The target is the STAS/SEC14 domain-containing protein from Pontibacter korlensis.

Target sequence: MLPSETTLSYHLDLARRTIFSGWRSQTESEAYRGGMLQVADLISKNHIEYWLYNASKFTAPDLSDQAWTLEVLGPLLAETELKKIAVLVPEDVFLQAVAEGVRSKAENIFYGKIIMENFLDQQSAEDWLLSGS

Starting binder sequence: SPEVEELIEDIVVGFKYLLEKYGVDFQDWVKAWREAPDAVFEGFKEQIKRAGRSEESIAIFRAALDLLVAQAN

Predicted starting complex, target first:
Amino acid sequence: MLPSETTLSYHLDLARRTIFSGWRSQTESEAYRGGMLQVADLISKNHIEYWLYNASKFTAPDLSDQAWTLEVLGPLLAETELKKIAVLVPEDVFLQAVAEGVRSKAENIFYGKIIMENFLDQQSAEDWLLSGS
Amino acid sequence: SPEVEELIEDIVVGFKYLLEKYGVDFQDWVKAWREAPDAVFEGFKEQIKRAGRSEESIAIFRAALDLLVAQAN
């Protein structure tokens, strides 16, 4: 059991081409980037179209991790079959505002290919994510 | 710092979206801020403190809201 692998949690629902992912605890940069690359690989290899990302217990990554996410992870995701990302965000207004700013930037990178939306509760996120079935 | 400036810009964009998402008229909010910015900010400050955010995070959030209102002119 590797420390970075114990902080990332995920579940695949292959019948619905969906991945659910989240963090067991607060994650340092190394584990964050490794975990996100692992999810991107899972998305690519399993032809995942829908991603529910639970960031509700997550403090924002440092500013370099945010830049890395947009500049490295974003383009990797754009090369997959991913169509929608539902993000479960923390309830505090600071992180909600940050998350909406990041969402706006990510949608520019995706150029409409991947649609992203933030939510405060799991059920709303799942309903939105899977409503196109 | 360019990183802090980018974070401020993300918050400016994001907070404006949150006002719209929750049905708060942007110009009404701007007017309330201009009349009593410290009073309006106090509720956000308390929430951010309760979430365990640093004083730096509070200062960054305040700077972002000040900038948002300045851009509304």
């Amino acid at each position: 059991m590797l420390p970075s692998e114990t902080t990332l949690s995920y579940h695949l629902d292959l019948a619905r081409r969906t991945i659910f992912s989240g963090w067991r605890s607060q994650t340092e940069s190394e584990a964050y980037r490794g975990g996100m690359l692992q999810v991107a690989d899972l998305i690519s290899k399993n032809h995942i179209e829908y991603w529910l990302y639970n960031a509700s217990k997550f403090t924002a990554p440092d500013l370099s991790d945010q830049a890395w996410t947009l500049e490295v992870l974003g383009p990797l995701l754009a090369e997959t079959e991913l169509k929608k990302i539902a993000v479960l965000v923390p309830e505090d207004v600071f992180l909600q505002a940050v998350a909406e700013g990041v969402r706006s930037k990510a949608e520019n990178i995706f150029y409409g290919k991947i649609i992203m939306e933030n939510f405060l509760d799991q059920q709303s996120a799942e309903d939105w994510l899977l409503s196109g079935s | 710092s360019p990183e802090v400036e980018e974070l401020i810009e993300d918050i400016v964009v994001g907070f404006k979206y949150l006002l719209e998402k929750y049905g708060v008229d942007f110009q009404d909010w701007v007017k309330a801020w201009r009349e009593a910015p410290d009073a309006v900010f106090e509720g956000f400050k308390e929430q951010i403190k309760r979430a365990g955010r640093s004083e730096e995070s509070i200062a960054i959030f305040r700077a972002a809201l000040d900038l948002l209102v300045a851009q509304a002119n």

Every effect described here is judged from how a structure prediction model scored the interface, and the structures are likewise computed, not measured.

The first mutant combined D10L, Y22K and V40T. It was predicted to improve binding, so all three swaps were carried into the new parent. D10, on the binder's first helix, had hydrogen-bonded to the target's Q66 and formed a salt bridge with its K105. L10 gave up both and packed against G101, V102 and K105 instead. Burying a greasy side chain there may have outweighed the lost polar contacts, though the swaps came together. Y22 had only grazed Q96 and L120, K22 held nothing steadily, and position 40 on helix 3 was contact-free throughout.

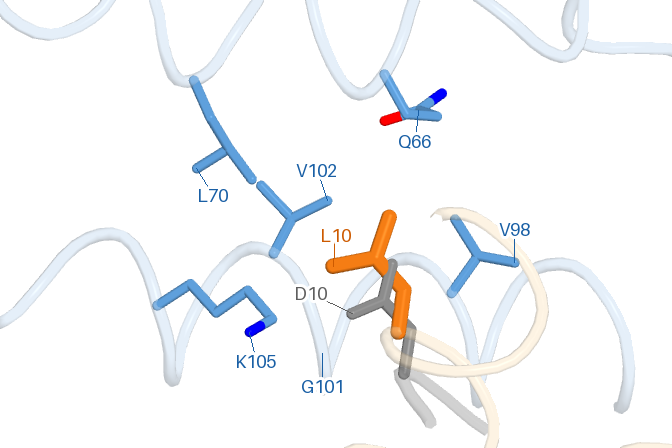
Close-up of D10L, with the old side chain in gray, the new one in orange and target residues including Q66, G101, V102 and K105 in blue. Only one of the repeated predictions is pictured each time, with dashes for its possible hydrogen bonds; only those that persist from model to model count as bonds in the text.

Next came E3L, Q47Y and R53Y, on helix 1, helix 3 and the loop before helix 4. This mutant was predicted to impair binding, and the parent stayed. R53 had paired its positive charge with the target's D92, hydrogen-bonded to the backbone of T59 and packed on F94 and L95. Y53 lay against D62 and L63 instead. Y47 gained a hydrogen bond to D92, and L3 moved from L63 to A67, L70 and E71. Tyrosine cannot replace arginine's charge, which may have mattered, but the whole binder also sat differently, so no single swap can be blamed.

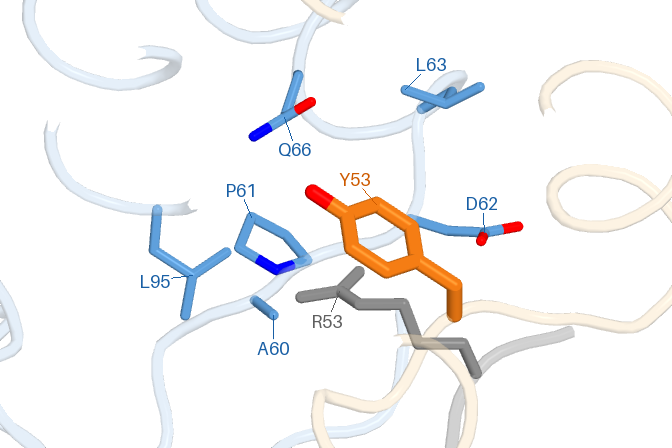
Close-up of R53Y, with the old binder laid onto the new pose and target residues including P61, D62, L63 and L95 drawn.

The third mutant carried F15L on helix 1, with E56K and F61W on helix 4. Binding was predicted to be strongly impaired, and the parent was kept. In the parent, F61 packed on the target's V93, F94 and A97, F15 only grazed V93 and A97, and E56 touched nothing steadily. The model could not place the mutant with confidence, so its new contacts cannot be read. The bulkier tryptophan may have fitted poorly where F61 had been, but the contacts do not settle it.

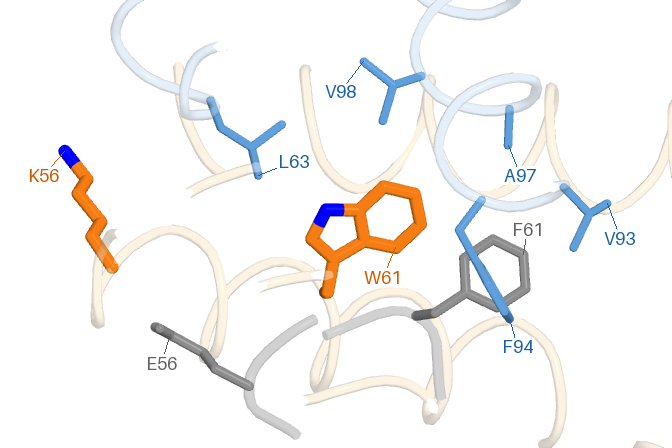
Close-up of F61W and E56K, with target residues including V93, F94 and A97 drawn.

E3Y, E56S and F61I followed. Together they were predicted to impair binding severely, leaving the parent in place. I61 kept F94 but lost V93 and A97, perhaps because isoleucine is smaller than phenylalanine and has no ring. Y3 left L63 for A67 and E71, while S56 was as idle as E56. The binder also shifted: I48 lost V93, and R53 lost both its packing and its salt bridge with D92. The damage therefore spread well beyond the swapped positions.

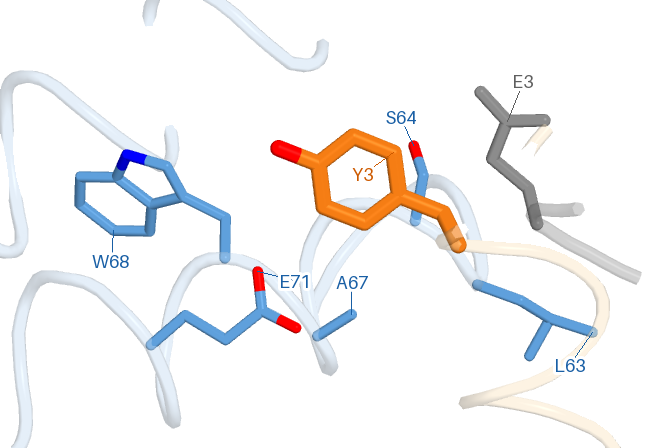
Close-up of E3Y, with target residues including L63, A67 and E71 drawn.

The fifth mutant had Q47M, R53E and I60E. It, too, was predicted to impair binding by a wide margin, and the parent stood. The parent's R53 faced the negatively charged D92, so E53 would put like charge near like, a plausible source of trouble. Q47 had packed on V93, and I60, on helix 4, had only brushed F94. With no trustworthy placement for the mutant, what the new side chains did remains unknown.

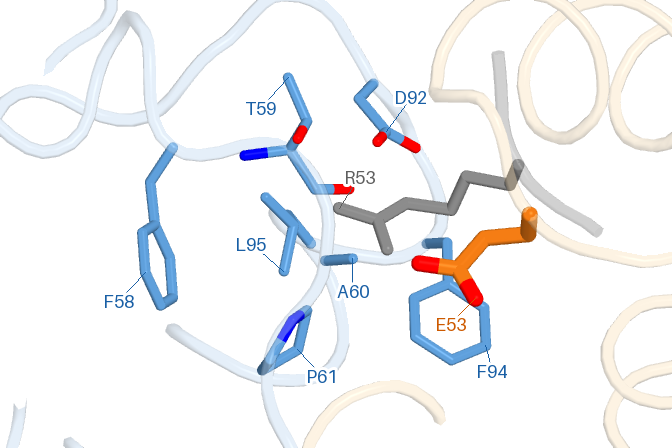
Close-up of R53E, with the mutant laid onto the parent's pose and target residues including T59, D92, F94 and L95 drawn.

P2G, L10D and Y17R, all on helix 1, were then tried as a set. Binding was predicted to stay about the same, and the parent was retained. D10 restored the salt bridge with K105 but gave up leucine's packing on G101 and V102. Y17 had packed on the target's E100; R17 kept that contact and added salt bridges with E100 and E117, at the price of sitting near the like-charged R103. These gains and losses may have offset one another. Position 2 had no steady contact either way.

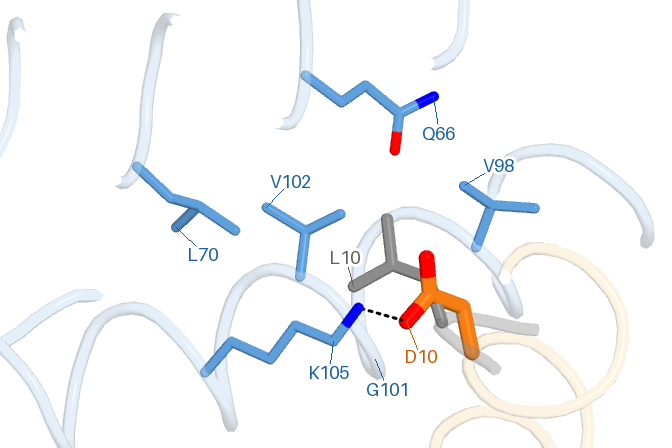
Close-up of L10D, with target residues including Q66, G101, V102 and K105 drawn.

The next mutant joined E3L, Q47D and F61I. It was predicted to impair binding greatly, so the parent was unchanged. I61 again held F94 without V93 or A97. D47 lost the packing on V93 and only grazed D92, where two negative charges may have been unwelcome together. L3 exchanged L63 for S64. The pose shifted as well, costing I48 its contact with V93, and A51 and R53 their packing on D92.

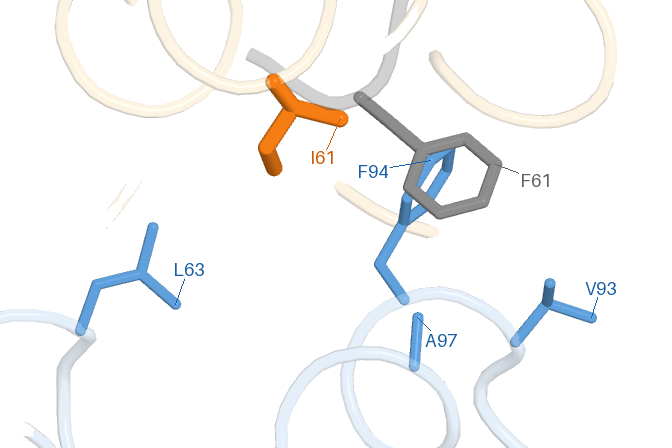
Close-up of F61I, with target residues L63, V93, F94 and A97 drawn.

Q47G, R53L and F61K made up the eighth mutant. Predicted binding was much impaired, and the parent remained. L53 held no steady target contact, so the salt bridge with D92 and the hydrogen bond to T59's backbone were both gone; leucine has neither the charge nor the polarity to make them. K61 kept only F94 of F61's three partners. G47 joined its backbone to that of V93, and F15, F44 and L65 gained some packing, yet I48, A51 and S57 lost theirs.

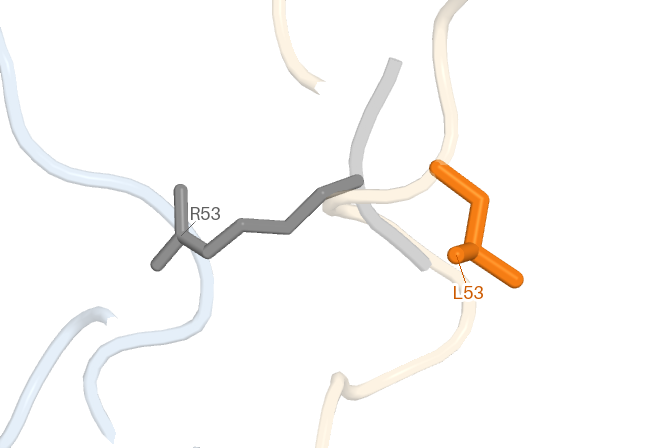
Close-up of R53L, with the old binder laid onto the new pose and no target residue close enough to be drawn.

Then L10K, I11R and K21H altered three helix 1 positions at once. The prediction was strongly impaired binding, and the parent was kept. L10 had packed beside K105, I11 on F94 and V98, and K21 had formed a salt bridge with E100. Placing K10 near K105 would bring two positive charges together, and R11 would put charge among greasy residues. Either could have hurt, but the mutant had no reliable pose to confirm it.

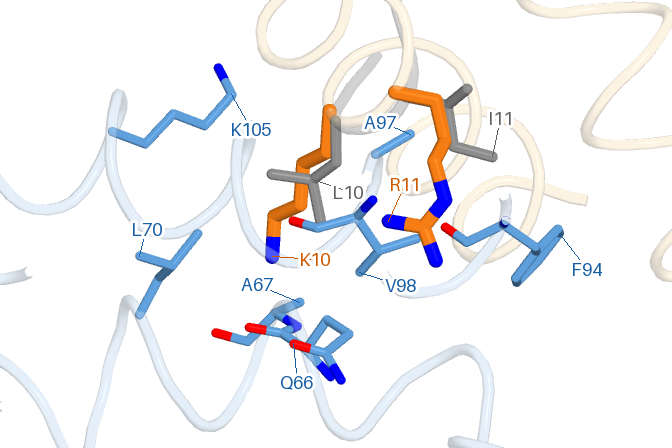
Close-up of L10K and I11R, with the mutant laid onto the parent's pose and target residues including F94, A97, V98 and K105 drawn.

E9Y, I11L and Q47I came next. This mutant was predicted to impair binding, though less drastically than the last, and the parent held. E9 had packed on K105 and formed a salt bridge with it; Y9, lacking the negative charge, had no steady contact. I47 merely grazed E91, D92 and V93. L11, by contrast, kept F94 and V98 and added A97, and F15 also gained A97. The lost charge pair at position 9 may have contributed to the decline.

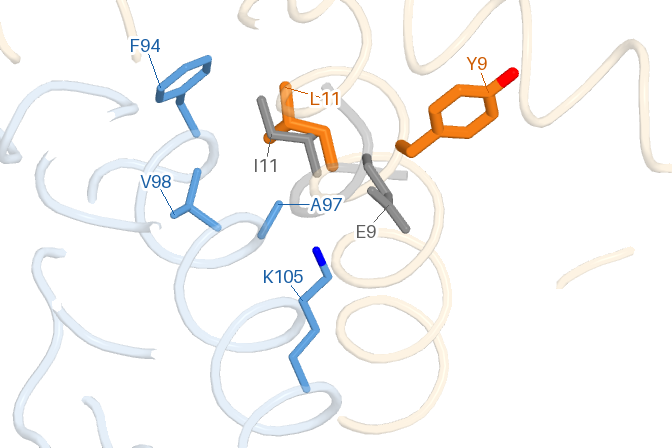
Close-up of I11L and E9Y, with target residues F94, A97, V98 and K105 drawn.

In L10N, Q47N and S57E, all three new side chains were polar. Binding was predicted to remain about level, and the parent was not replaced. N10 traded leucine's packing for a hydrogen bond to K105. N47 still packed on V93 and hydrogen-bonded to its backbone, while E57, on helix 4, kept S57's packing on F94. R53 lost packing on D92 and L95. Asparagine's polarity may have partly made up for the lost greasy contact at position 10.

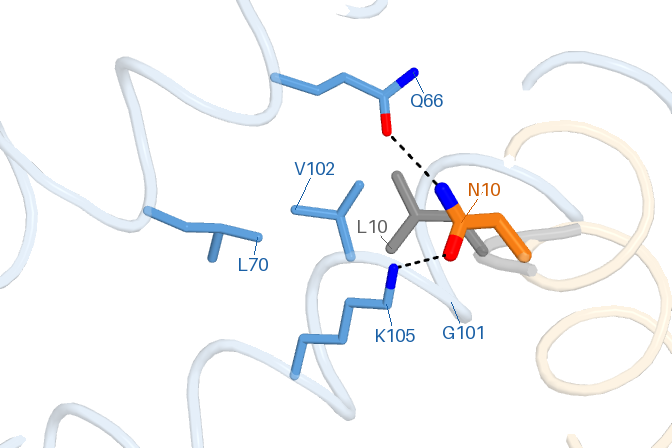
Close-up of L10N, with target residues including Q66, G101, V102 and K105 drawn.

L10Q, L18K and I60V were the following swaps. They were predicted to impair binding heavily, and the parent stayed. Q10 hydrogen-bonded to Q66 but lost the packing on G101, V102 and K105. K18, farther along helix 1, held Q96 but no longer packed on A97 or E100. V60 packed on F94, which I60 had only brushed. Losing greasy packing at positions 10 and 18 together may explain the result, but their shares cannot be separated.

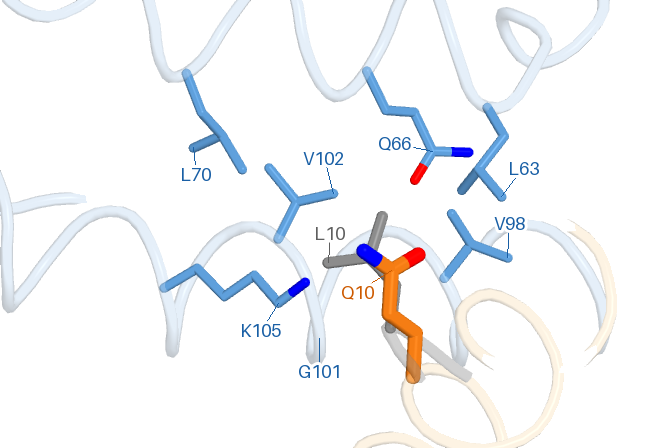
Close-up of L10Q, with target residues including Q66, G101, V102 and K105 drawn.

The mutant with A51K, S57E and I58V was predicted to improve binding. It became the parent, passing on all three swaps. A51, on helix 3, had packed on D92; K51 kept that contact and hydrogen-bonded to the backbone of E91. Its positive charge probably suited this acidic stretch of the target. E57 still packed on F94, and position 58 touched nothing steadily before or after. V13 and F15 gained packing on G101 and A97, while R53 lost some on D92 and L95.

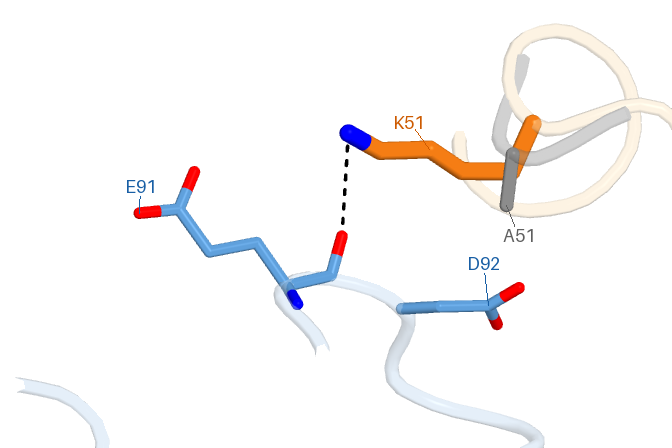
Close-up of A51K, with target residues E91 and D92 drawn.

Against this new parent, L18V, Q47Y and K51N were tested. They were predicted to impair binding sharply, and the parent was unchanged. N51 had no steady contact, losing both the hydrogen bond to E91's backbone and the packing on D92, perhaps because asparagine is shorter and uncharged. Y47 kept V93 but not the hydrogen bond to its backbone. V18 touched the same residues as L18, Q96, A97 and E100, so the listed contacts do not show harm there.

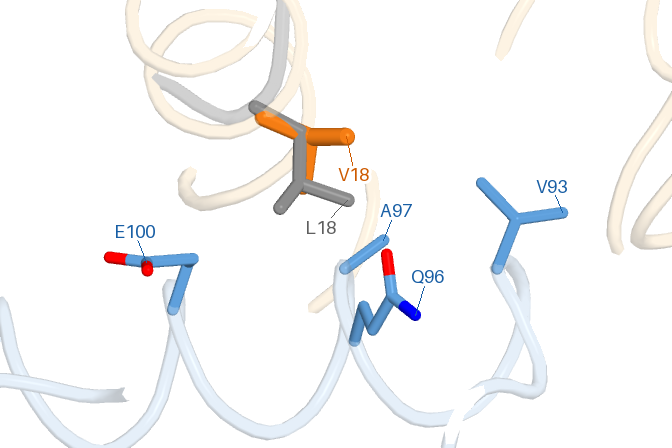
Close-up of L18V, with target residues V93, Q96, A97 and E100 drawn.

P2G, V13A and Y17R were placed together on helix 1. They were predicted to improve binding, and the mutant took over as the parent with all three swaps. R17 packed on E100 and R103 and formed salt bridges with E100 and E117. Opposite charges probably helped, despite the nearby positive R103. A13 only grazed G101 and S104, and G2 was idle. Elsewhere, E3 gained L63, L7 exchanged V98 for P61, R53 regained L95, F15 lost A97, and Q47 lost its hydrogen bond to V93's backbone.

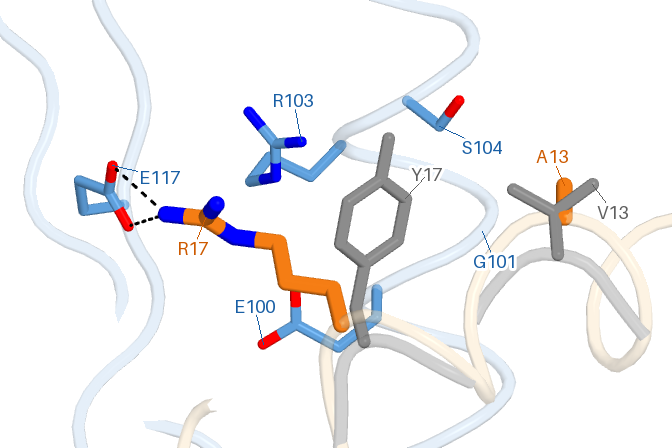
Close-up of Y17R and V13A, with target residues including E100, G101, R103 and E117 drawn.

K22L, R53V and E57M came after that. Binding was predicted to be badly impaired, and the parent was kept. V53 packed on F94 alone: its short, uncharged side chain could not replace the salt bridge with D92 or the hydrogen bond to T59's backbone. M57 moved from F94 to P61, and L22 had no steady contact. L7, I11 and K51 each lost a contact as well, so the loss cannot be pinned on R53V alone.

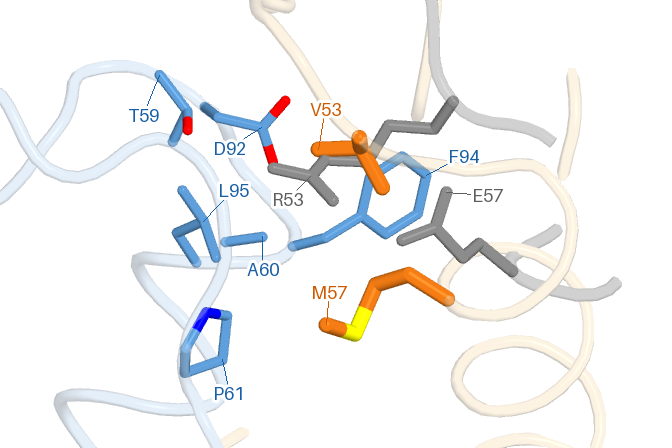
Close-up of R53V and E57M, with target residues including T59, P61, D92 and F94 drawn.

R17E, E57F and I60L formed the next mutant, which was predicted to impair binding by a large margin. The parent remained. E17 gained a salt bridge with R103 but now faced E100 with like charge, a likely cost of reversing the sign. F57 added P61 while keeping F94, and L60 held F94 just as I60 had. K21 lost its hydrogen bond to N118's backbone, and I48 lost V93.

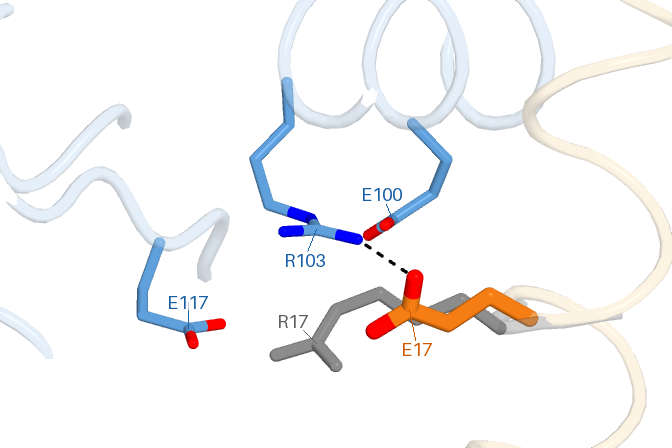
Close-up of R17E, with target residues E100, R103 and E117 drawn.

E6N, R17A and Q47Y were the last swaps tried. They were predicted to impair binding strongly, so the parent stood. A17 only grazed E100; with no charge, alanine could keep neither salt bridge. Y47 gained packing on E91, D92 and V93 and a hydrogen bond to E91's backbone, yet this did not rescue the mutant. N6 lost E6's faint touch on L63, and L7, I48 and R53 each lost a packing contact.

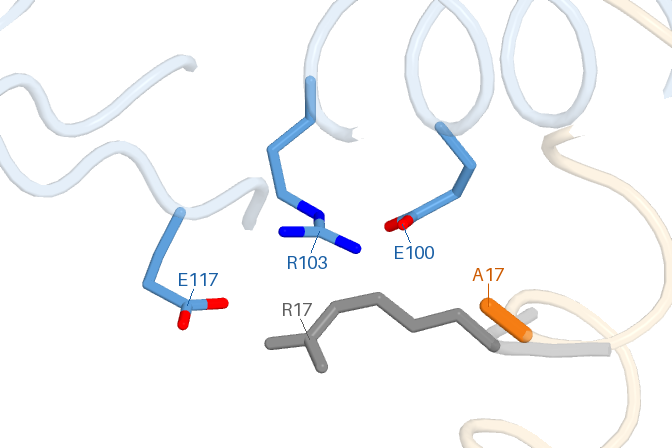
Close-up of R17A, with target residues E100, R103 and E117 drawn.

The overall best was therefore the parent formed by P2G, V13A and Y17R on top of the six swaps accepted earlier. It was predicted to bind far better than the starting binder.

Best binder sequence: SGEVEELIELIVAGFKRLLEKKGVDFQDWVKAWREAPDATFEGFKEQIKRKGRSEEEVAIFRAALDLLVAQAN

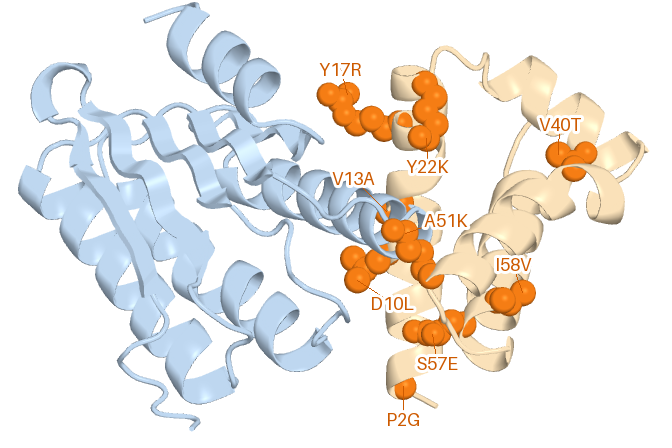
The whole complex, with the target in pale blue, the binder in pale orange and the side chains that differ from the start as orange spheres.

What the predictions favor is a greasy core ringed by well-placed charges. At the core, F61 and I48 meet the target's F94, with I11 and L18 alongside on helix 1. Every replacement of F61 tried, whether tryptophan, isoleucine or lysine, came in a much weaker mutant, so phenylalanine looks worth keeping, though other swaps were always present. Position 10 is less strict: leucine is in the best design, aspartate and asparagine came in mutants that held level, and lysine and glutamine in much weaker ones.

Around the core, charge should oppose charge. R53 answers D92, and all its uncharged or negative replacements came in weaker mutants. R17 suits E100 and E117, E9 suits K105, and K21 suits E100. K51 fits beside E91 and D92. At position 47, glutamine or asparagine appears safer than tyrosine, methionine, aspartate, glycine or isoleucine. Best avoided are like charges facing each other, charge pushed into the greasy core, and the loss of R53's long, positive side chain. Because swaps were always made in threes, these remain leanings, not proof about any single residue.